# A nanobody against a bacterial sugar transporter subunit

The target is a portion of subunit IICB of a maltose- and glucose-specific transporter from the bacterial phosphotransferase system. Its site is a largely helical surface, where a hydrophobic patch lies beside acidic side chains and exposed backbone.

Target sequence: MPGAPGKSGYNVPAILEALGGADNIVSLDNCITRLRLSVKDMSLVNVQALKDNRAIGVVQLNQHNLQVVIGPQVQSVKDEMAGLMHTVQA

Starting nanobody: DVQLVESGGGLVQAGGSLRLSCAASGFTSMGSSMYWGRQAPGKGREWVSGISEFGVETAYASSVKGRFTISRDNAKNTLYLQMNNLKPEDTALYYCAKGPPGARPNWPPLVDAYWGQGTQVTVSS

Both chains are numbered sequentially, not by an antibody scheme. At the start, the binder's CDR2 loop covers the patch around target P13, L16, L84 and V88, while CDR1 meets target D23 and the C-terminal tail. All structures and outcomes here are computed predictions, and no binding has been measured. Each design makes one mutation in the running best, initially the starting nanobody.

## CDR2 and the helical patch

The first design, E53A, has far lower predicted affinity. The binder's glutamate hydrogen-bonds to the backbone of target A22 and rests against V88, whereas the alanine variant cannot be placed reliably. A methyl group has neither the reach nor the polarity for that bond, which may explain the loss.

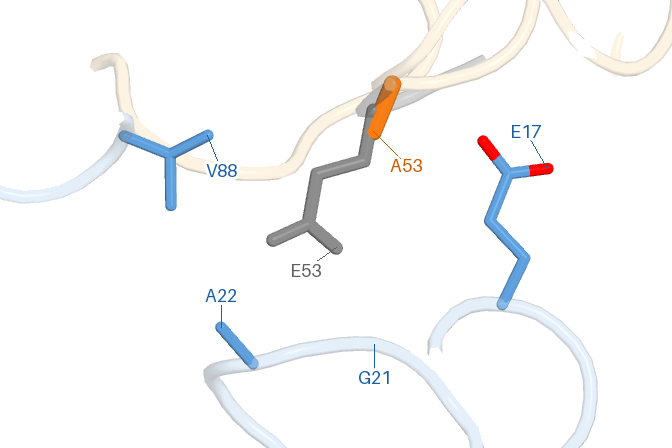
E53A, with the old side chain in gray, the new one in orange, and target E17, G21, A22 and V88 in blue. Each close-up shows one of several predicted models, with close polar atoms joined by dashes; the description keeps to bonds found in a majority of the models.

With F54W, the modelled interaction gets far weaker. The phenylalanine sits among target P13, L16, E17, L84 and V88, and its backbone hydrogen-bonds to E17. Tryptophan leaves the binding mode uncertain, suggesting that its larger, fused ring fits this patch poorly.

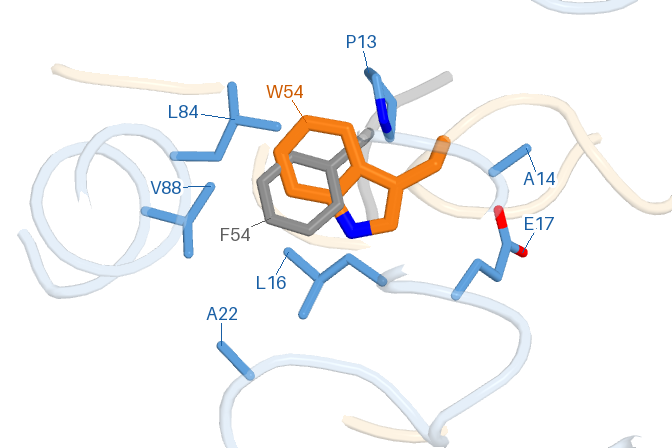
F54W among target P13, L16, E17, L84 and V88.

V56H also lowers predicted affinity sharply. The binder's valine lies against target P13, A14 and E17, and no dependable complex emerges with histidine. A flat, polar ring is plausibly a poor substitute for a compact aliphatic group here.

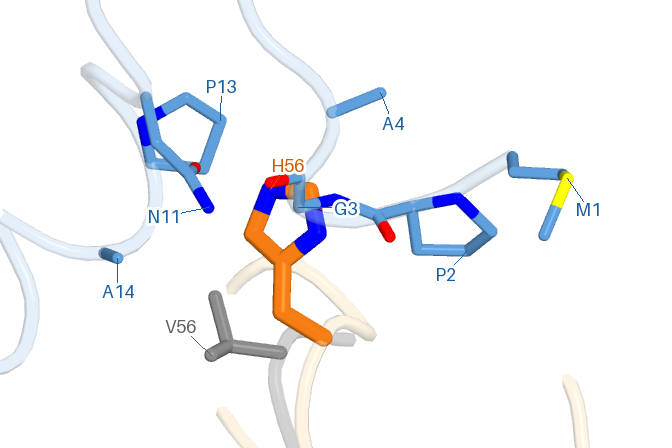
V56H laid onto the earlier design's pose, near target N11, P13 and A14.

The more conservative V56I makes the modelled interaction much weaker too. Isoleucine keeps valine's branching and hydrophobicity, yet the packing against target P13, A14 and E17 gives way to an uncertain placement. Both replacements are larger than valine, so space may be limiting.

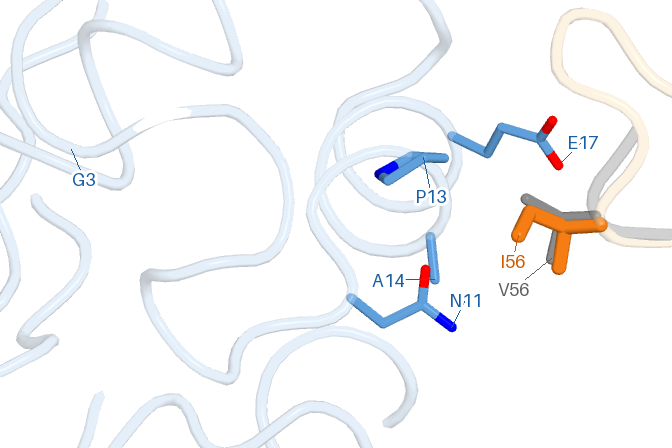
V56I beside target N11, P13, A14 and E17.

## CDR3 and CDR1 around target D23

P101I, in CDR3, gives higher predicted affinity and becomes the running best, so the following designs carry it. The proline has no consistent contact with the target, while isoleucine packs against target D23, N24 and L44. Its branched side chain probably extends the interface by covering the leucine and the carbon portions of the polar residues.

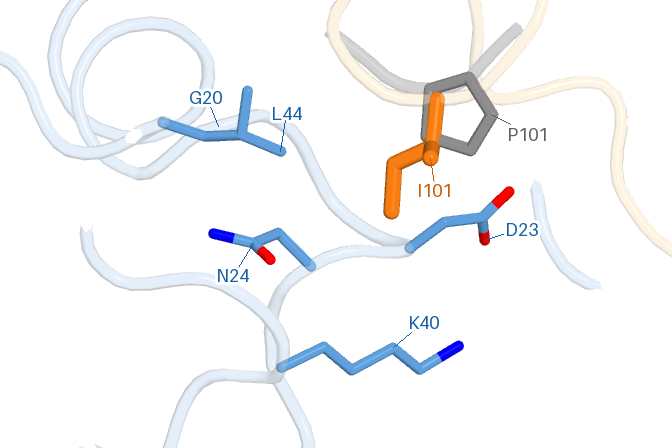
P101I with target D23, N24 and L44.

In CDR1, S29T leaves the modelled interaction far weaker. Serine hydrogen-bonds to target D23 and the backbone of V88, but threonine holds no lasting contact despite keeping a hydroxyl. Binder T28 also loses its backbone bond to target A90, and binder E53 and I101 lose their packing on target G21 and N24, respectively. The added methyl may shift a closely fitted loop.

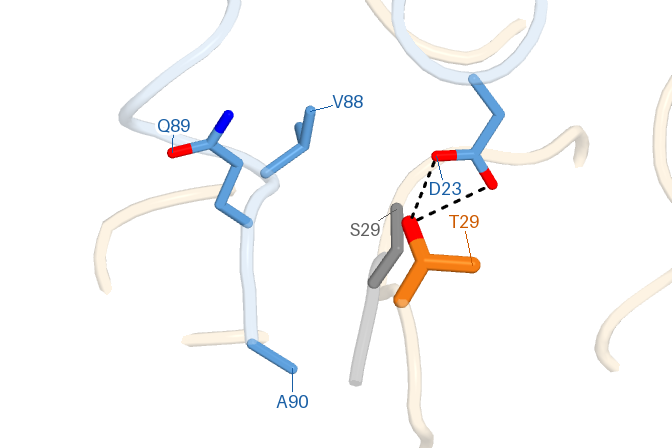
S29T near target D23, V88, Q89 and A90.

## CDR2 along target E17 and A22

F54N gives much lower predicted affinity. Phenylalanine spans the target patch from P13 to V88, whereas the asparagine variant settles into no well-defined arrangement. A small polar amide presumably cannot cover the hydrophobic surface that the ring buries.

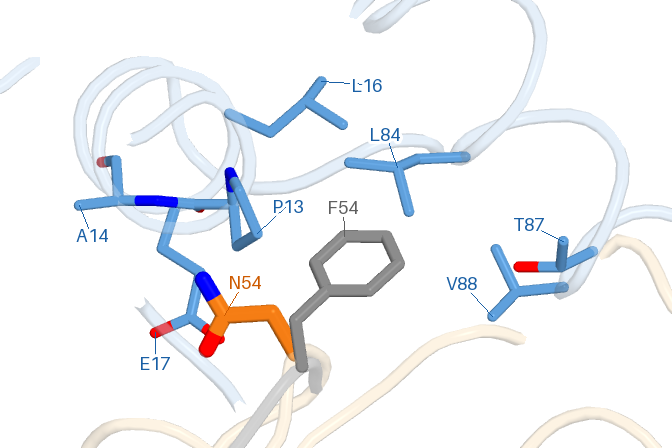
F54N laid onto the earlier design's pose, among target P13, L16, E17, L84 and V88.

S52N greatly weakens the modelled interaction. The binder's serine hydrogen-bonds to target E17, and with asparagine the nanobody's position becomes doubtful. An amide can also donate hydrogen bonds, so the difficulty may lie in where it points them.

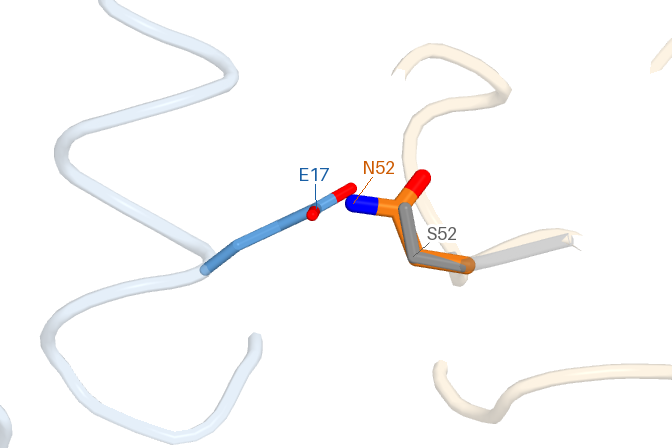
S52N laid onto the earlier design's pose, beside target E17.

For E53L, predicted affinity is far lower. In the running best, the glutamate lies against target G21 and bonds to the backbone of A22. Leucine instead leans on target V88, and binder S29 loses its bond to that residue's backbone. Together with E53A, this suggests that nonpolar side chains cannot replace the polar contact.

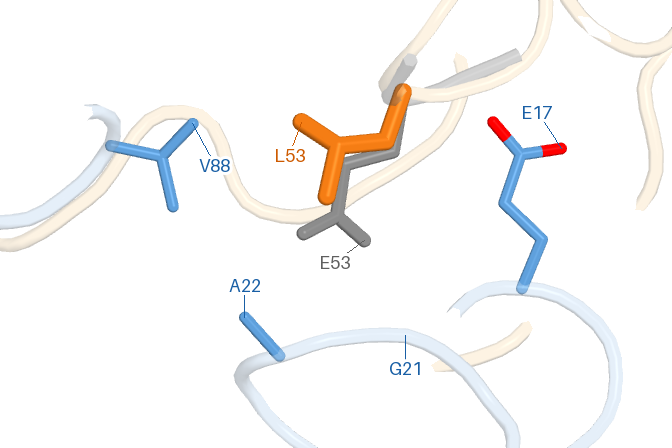
E53L with target E17, G21, A22 and V88.

## The glycines of CDR1 and CDR3

With G31Y, the modelled interaction gets far weaker. This CDR1 glycine only grazes target D23 and V88, and the tyrosine variant has no trustworthy placement. Light contact need not mean free space: the ring may crowd the interface, or the loop may need glycine's flexibility.

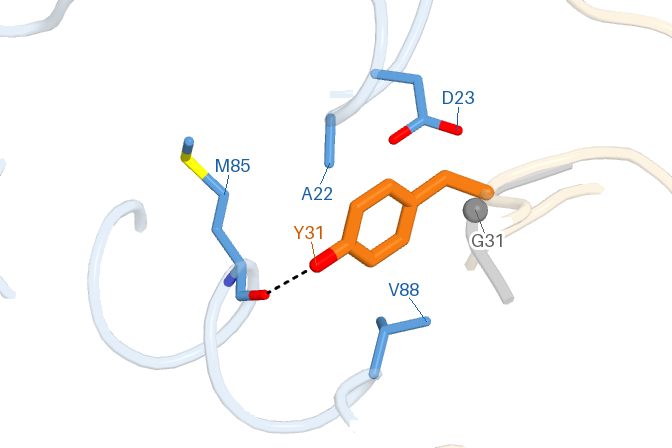
G31Y near target A22, D23, M85 and V88.

G102K, in CDR3, brings much lower predicted affinity. Glycine just brushes target L44, whereas lysine packs against it and forms a salt bridge with target D41. However, binder S29 loses its bond to target D23, and binder I101 its packing on target N24. The new charge pair seems to come at the expense of the existing fit.

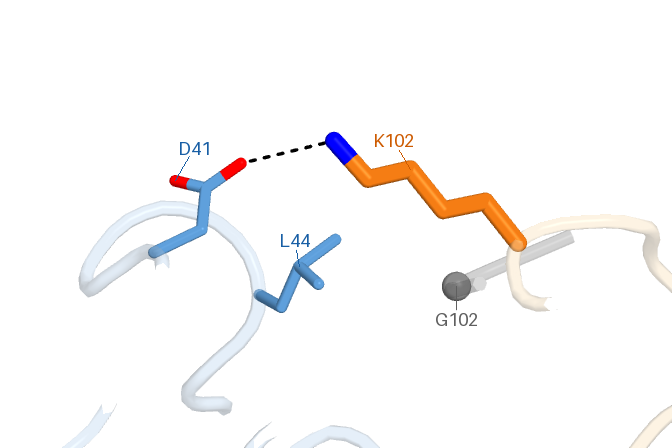
G102K beside target D41 and L44.

## CDR2 between target E17 and V88

F54Y makes the modelled interaction far weaker. Tyrosine retains phenylalanine's packing on target P13, L16, E17, L84 and V88, along with the backbone bond to E17, but binder S29 no longer bonds to target V88. The local contacts do not explain so large a drop; the hydroxyl may be costly to bury or may nudge the binder aside.

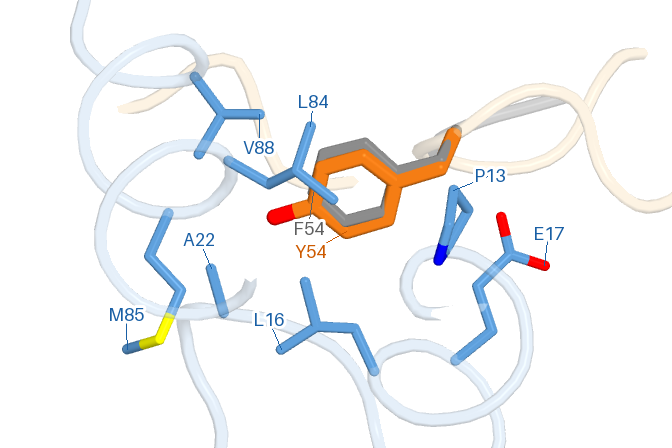
F54Y among target P13, L16, E17, L84 and V88.

With S52R, predicted affinity is essentially unchanged, and the mutation is not kept. In place of serine's hydrogen bond to target E17, arginine packs against that residue and bonds to its backbone. The backbones of binder V56 and E57 gain bonds to target E17, although E57 also brings a like charge close to it. These effects may cancel. Since arginine is tolerated, size alone cannot explain the S52N result.

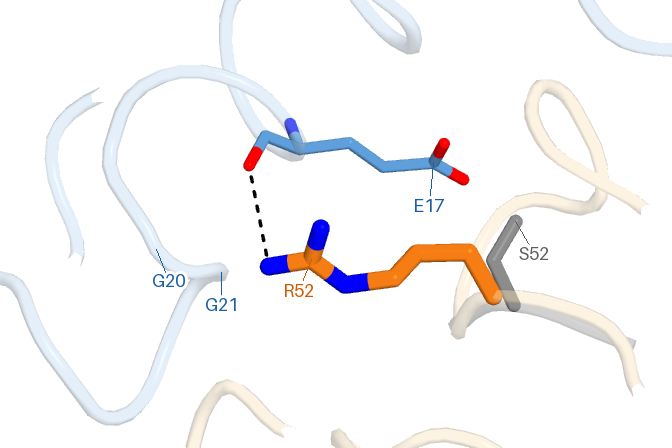
S52R with target E17, G20 and G21.

F54W, now made alongside P101I, again gives far lower predicted affinity. As before, phenylalanine's seat on the target's hydrophobic patch gives way to an unresolved binding mode. The added CDR3 packing apparently cannot compensate for the larger ring.

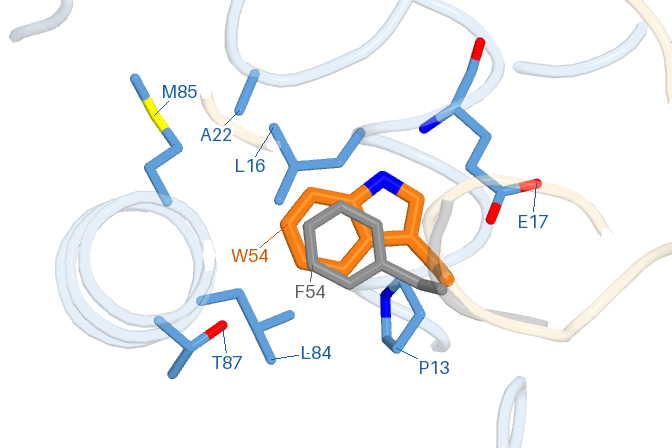
F54W laid onto the earlier design's pose, near target P13, L16, E17 and L84.

## Target V88 and the C-terminal tail

M30E, in CDR1, weakens the modelled interaction severely. The methionine's backbone hydrogen-bonds to that of target V88, and the glutamate variant finds no reliable position. Glutamate could in principle make the same bond, so the likelier problem is its charge, near hydrophobic V88 and acidic D23 on the target.

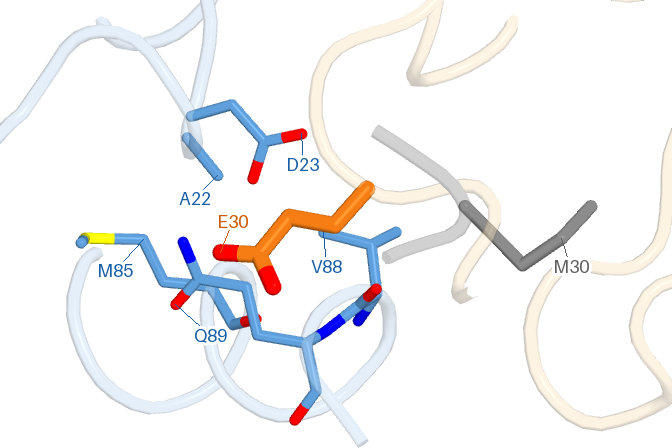
M30E laid onto the earlier design's pose, near target D23, M85, V88 and Q89.

In CDR2, F54I lowers predicted affinity steeply. Phenylalanine reaches target V88 and L84 as well as P13, L16 and E17, but isoleucine yields no convincing complex. Hydrophobicity alone seems insufficient. With tryptophan, asparagine and tyrosine also disfavored, the patch appears to select for the size, flatness and nonpolar edge of a phenyl ring.

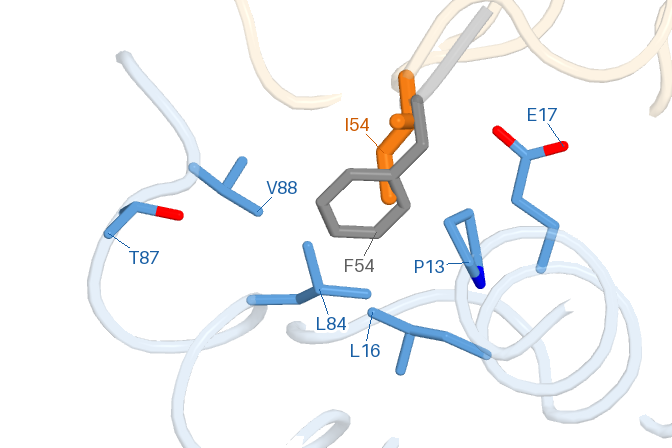
F54I among target P13, L16, E17, L84 and V88.

With T28I, in CDR1, the modelled interaction gets weaker. Threonine shares a backbone hydrogen bond with target A90, which isoleucine only skims, and binder S29 loses its bond to target D23. A hydrophobic side chain here may disturb how the neighboring serine is presented.

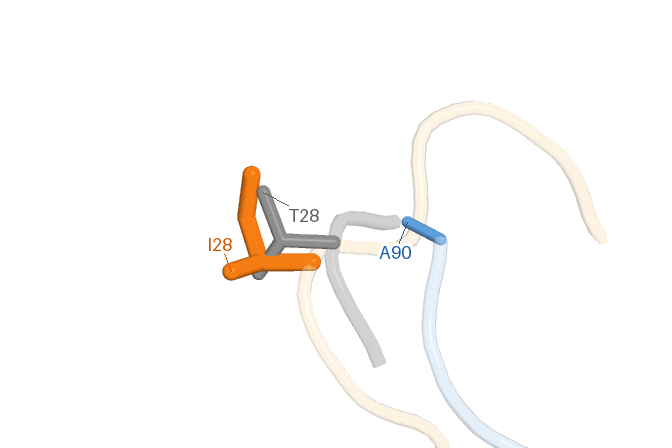
T28I beside target A90.

S29Y has far lower predicted affinity. Serine links target D23 and the backbone of V88 through hydrogen bonds, while the tyrosine variant cannot be positioned with any certainty. Threonine and tyrosine both offer a hydroxyl, so this spot probably needs that group on a very small side chain.

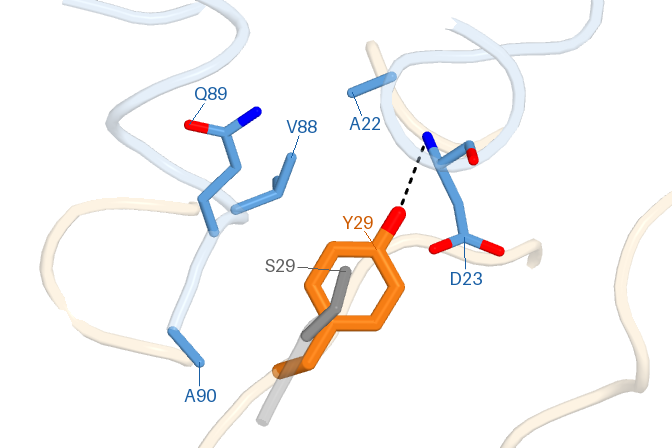
S29Y near target D23, V88, Q89 and A90.

T28K gives higher predicted affinity and joins P101I in the running best. Lysine gives up threonine's backbone bond to target A90, making only glancing contact with target V88 and Q89. That bond therefore appears dispensable, and the contacts do not explain the gain. Unlike isoleucine at this position, however, lysine leaves binder S29 bonded to target D23.

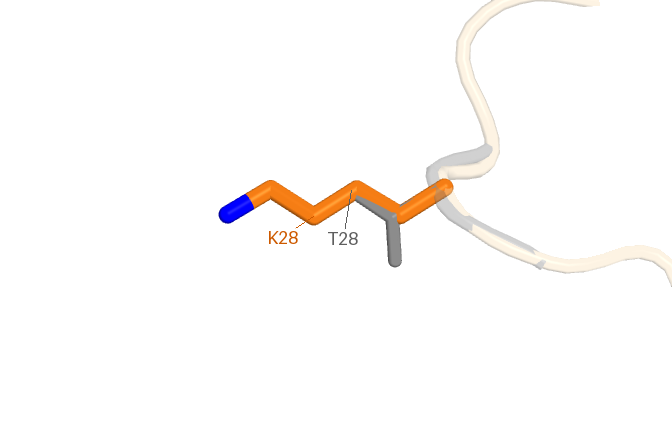
T28K, with no target residue close enough to be drawn.

## The interface as a whole

The best design overall combines T28K and P101I. Its predicted affinity is far higher than that of the starting nanobody, and its interface is modelled with confidence.

Final sequence: DVQLVESGGGLVQAGGSLRLSCAASGFKSMGSSMYWGRQAPGKGREWVSGISEFGVETAYASSVKGRFTISRDNAKNTLYLQMNNLKPEDTALYYCAKGPIGARPNWPPLVDAYWGQGTQVTVSS

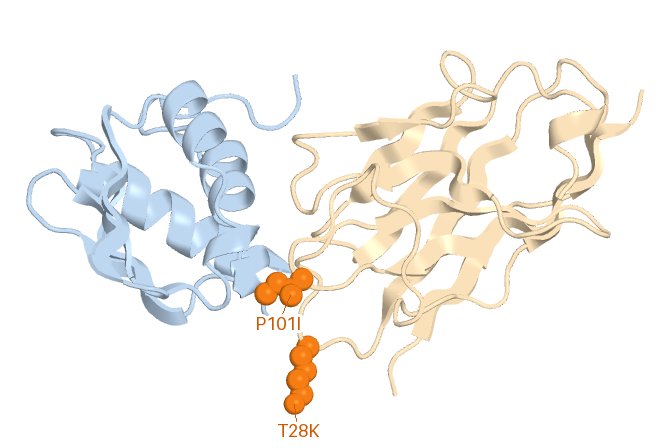
The final complex, with the target in pale blue, the binder in pale orange, and the side chains introduced by T28K and P101I as orange spheres.

The predictions favor a binder that keeps its CDR2 core: phenylalanine at 54 on the patch formed by target P13, L16, E17, L84 and V88, and a compact valine at 56 against target P13, A14 and E17. Polar contacts flank this core. Glutamate at 53 reaches the backbone of target A22, while position 52 engages target E17 about equally well with serine or arginine, though not with asparagine. In CDR1, a small serine at 29 bridges target D23 and the backbone of V88, and methionine at 30 both bonds to and rests against target V88, which the binder's framework N74 also touches.

The predicted gains lie at the edges of the interface, with a branched hydrophobic side chain at 101 against target D23 and N24, and lysine rather than threonine or isoleucine at 28. The predictions disfavor every replacement tried at 54, the larger side chains tried at 29, 31, 56 and 102, nonpolar residues at 53, and an acidic one at 30. Above all, they favor additions that leave the existing fit intact: every design that breaks a hydrogen bond of binder S29 has lower predicted affinity, even when it gains a salt bridge elsewhere.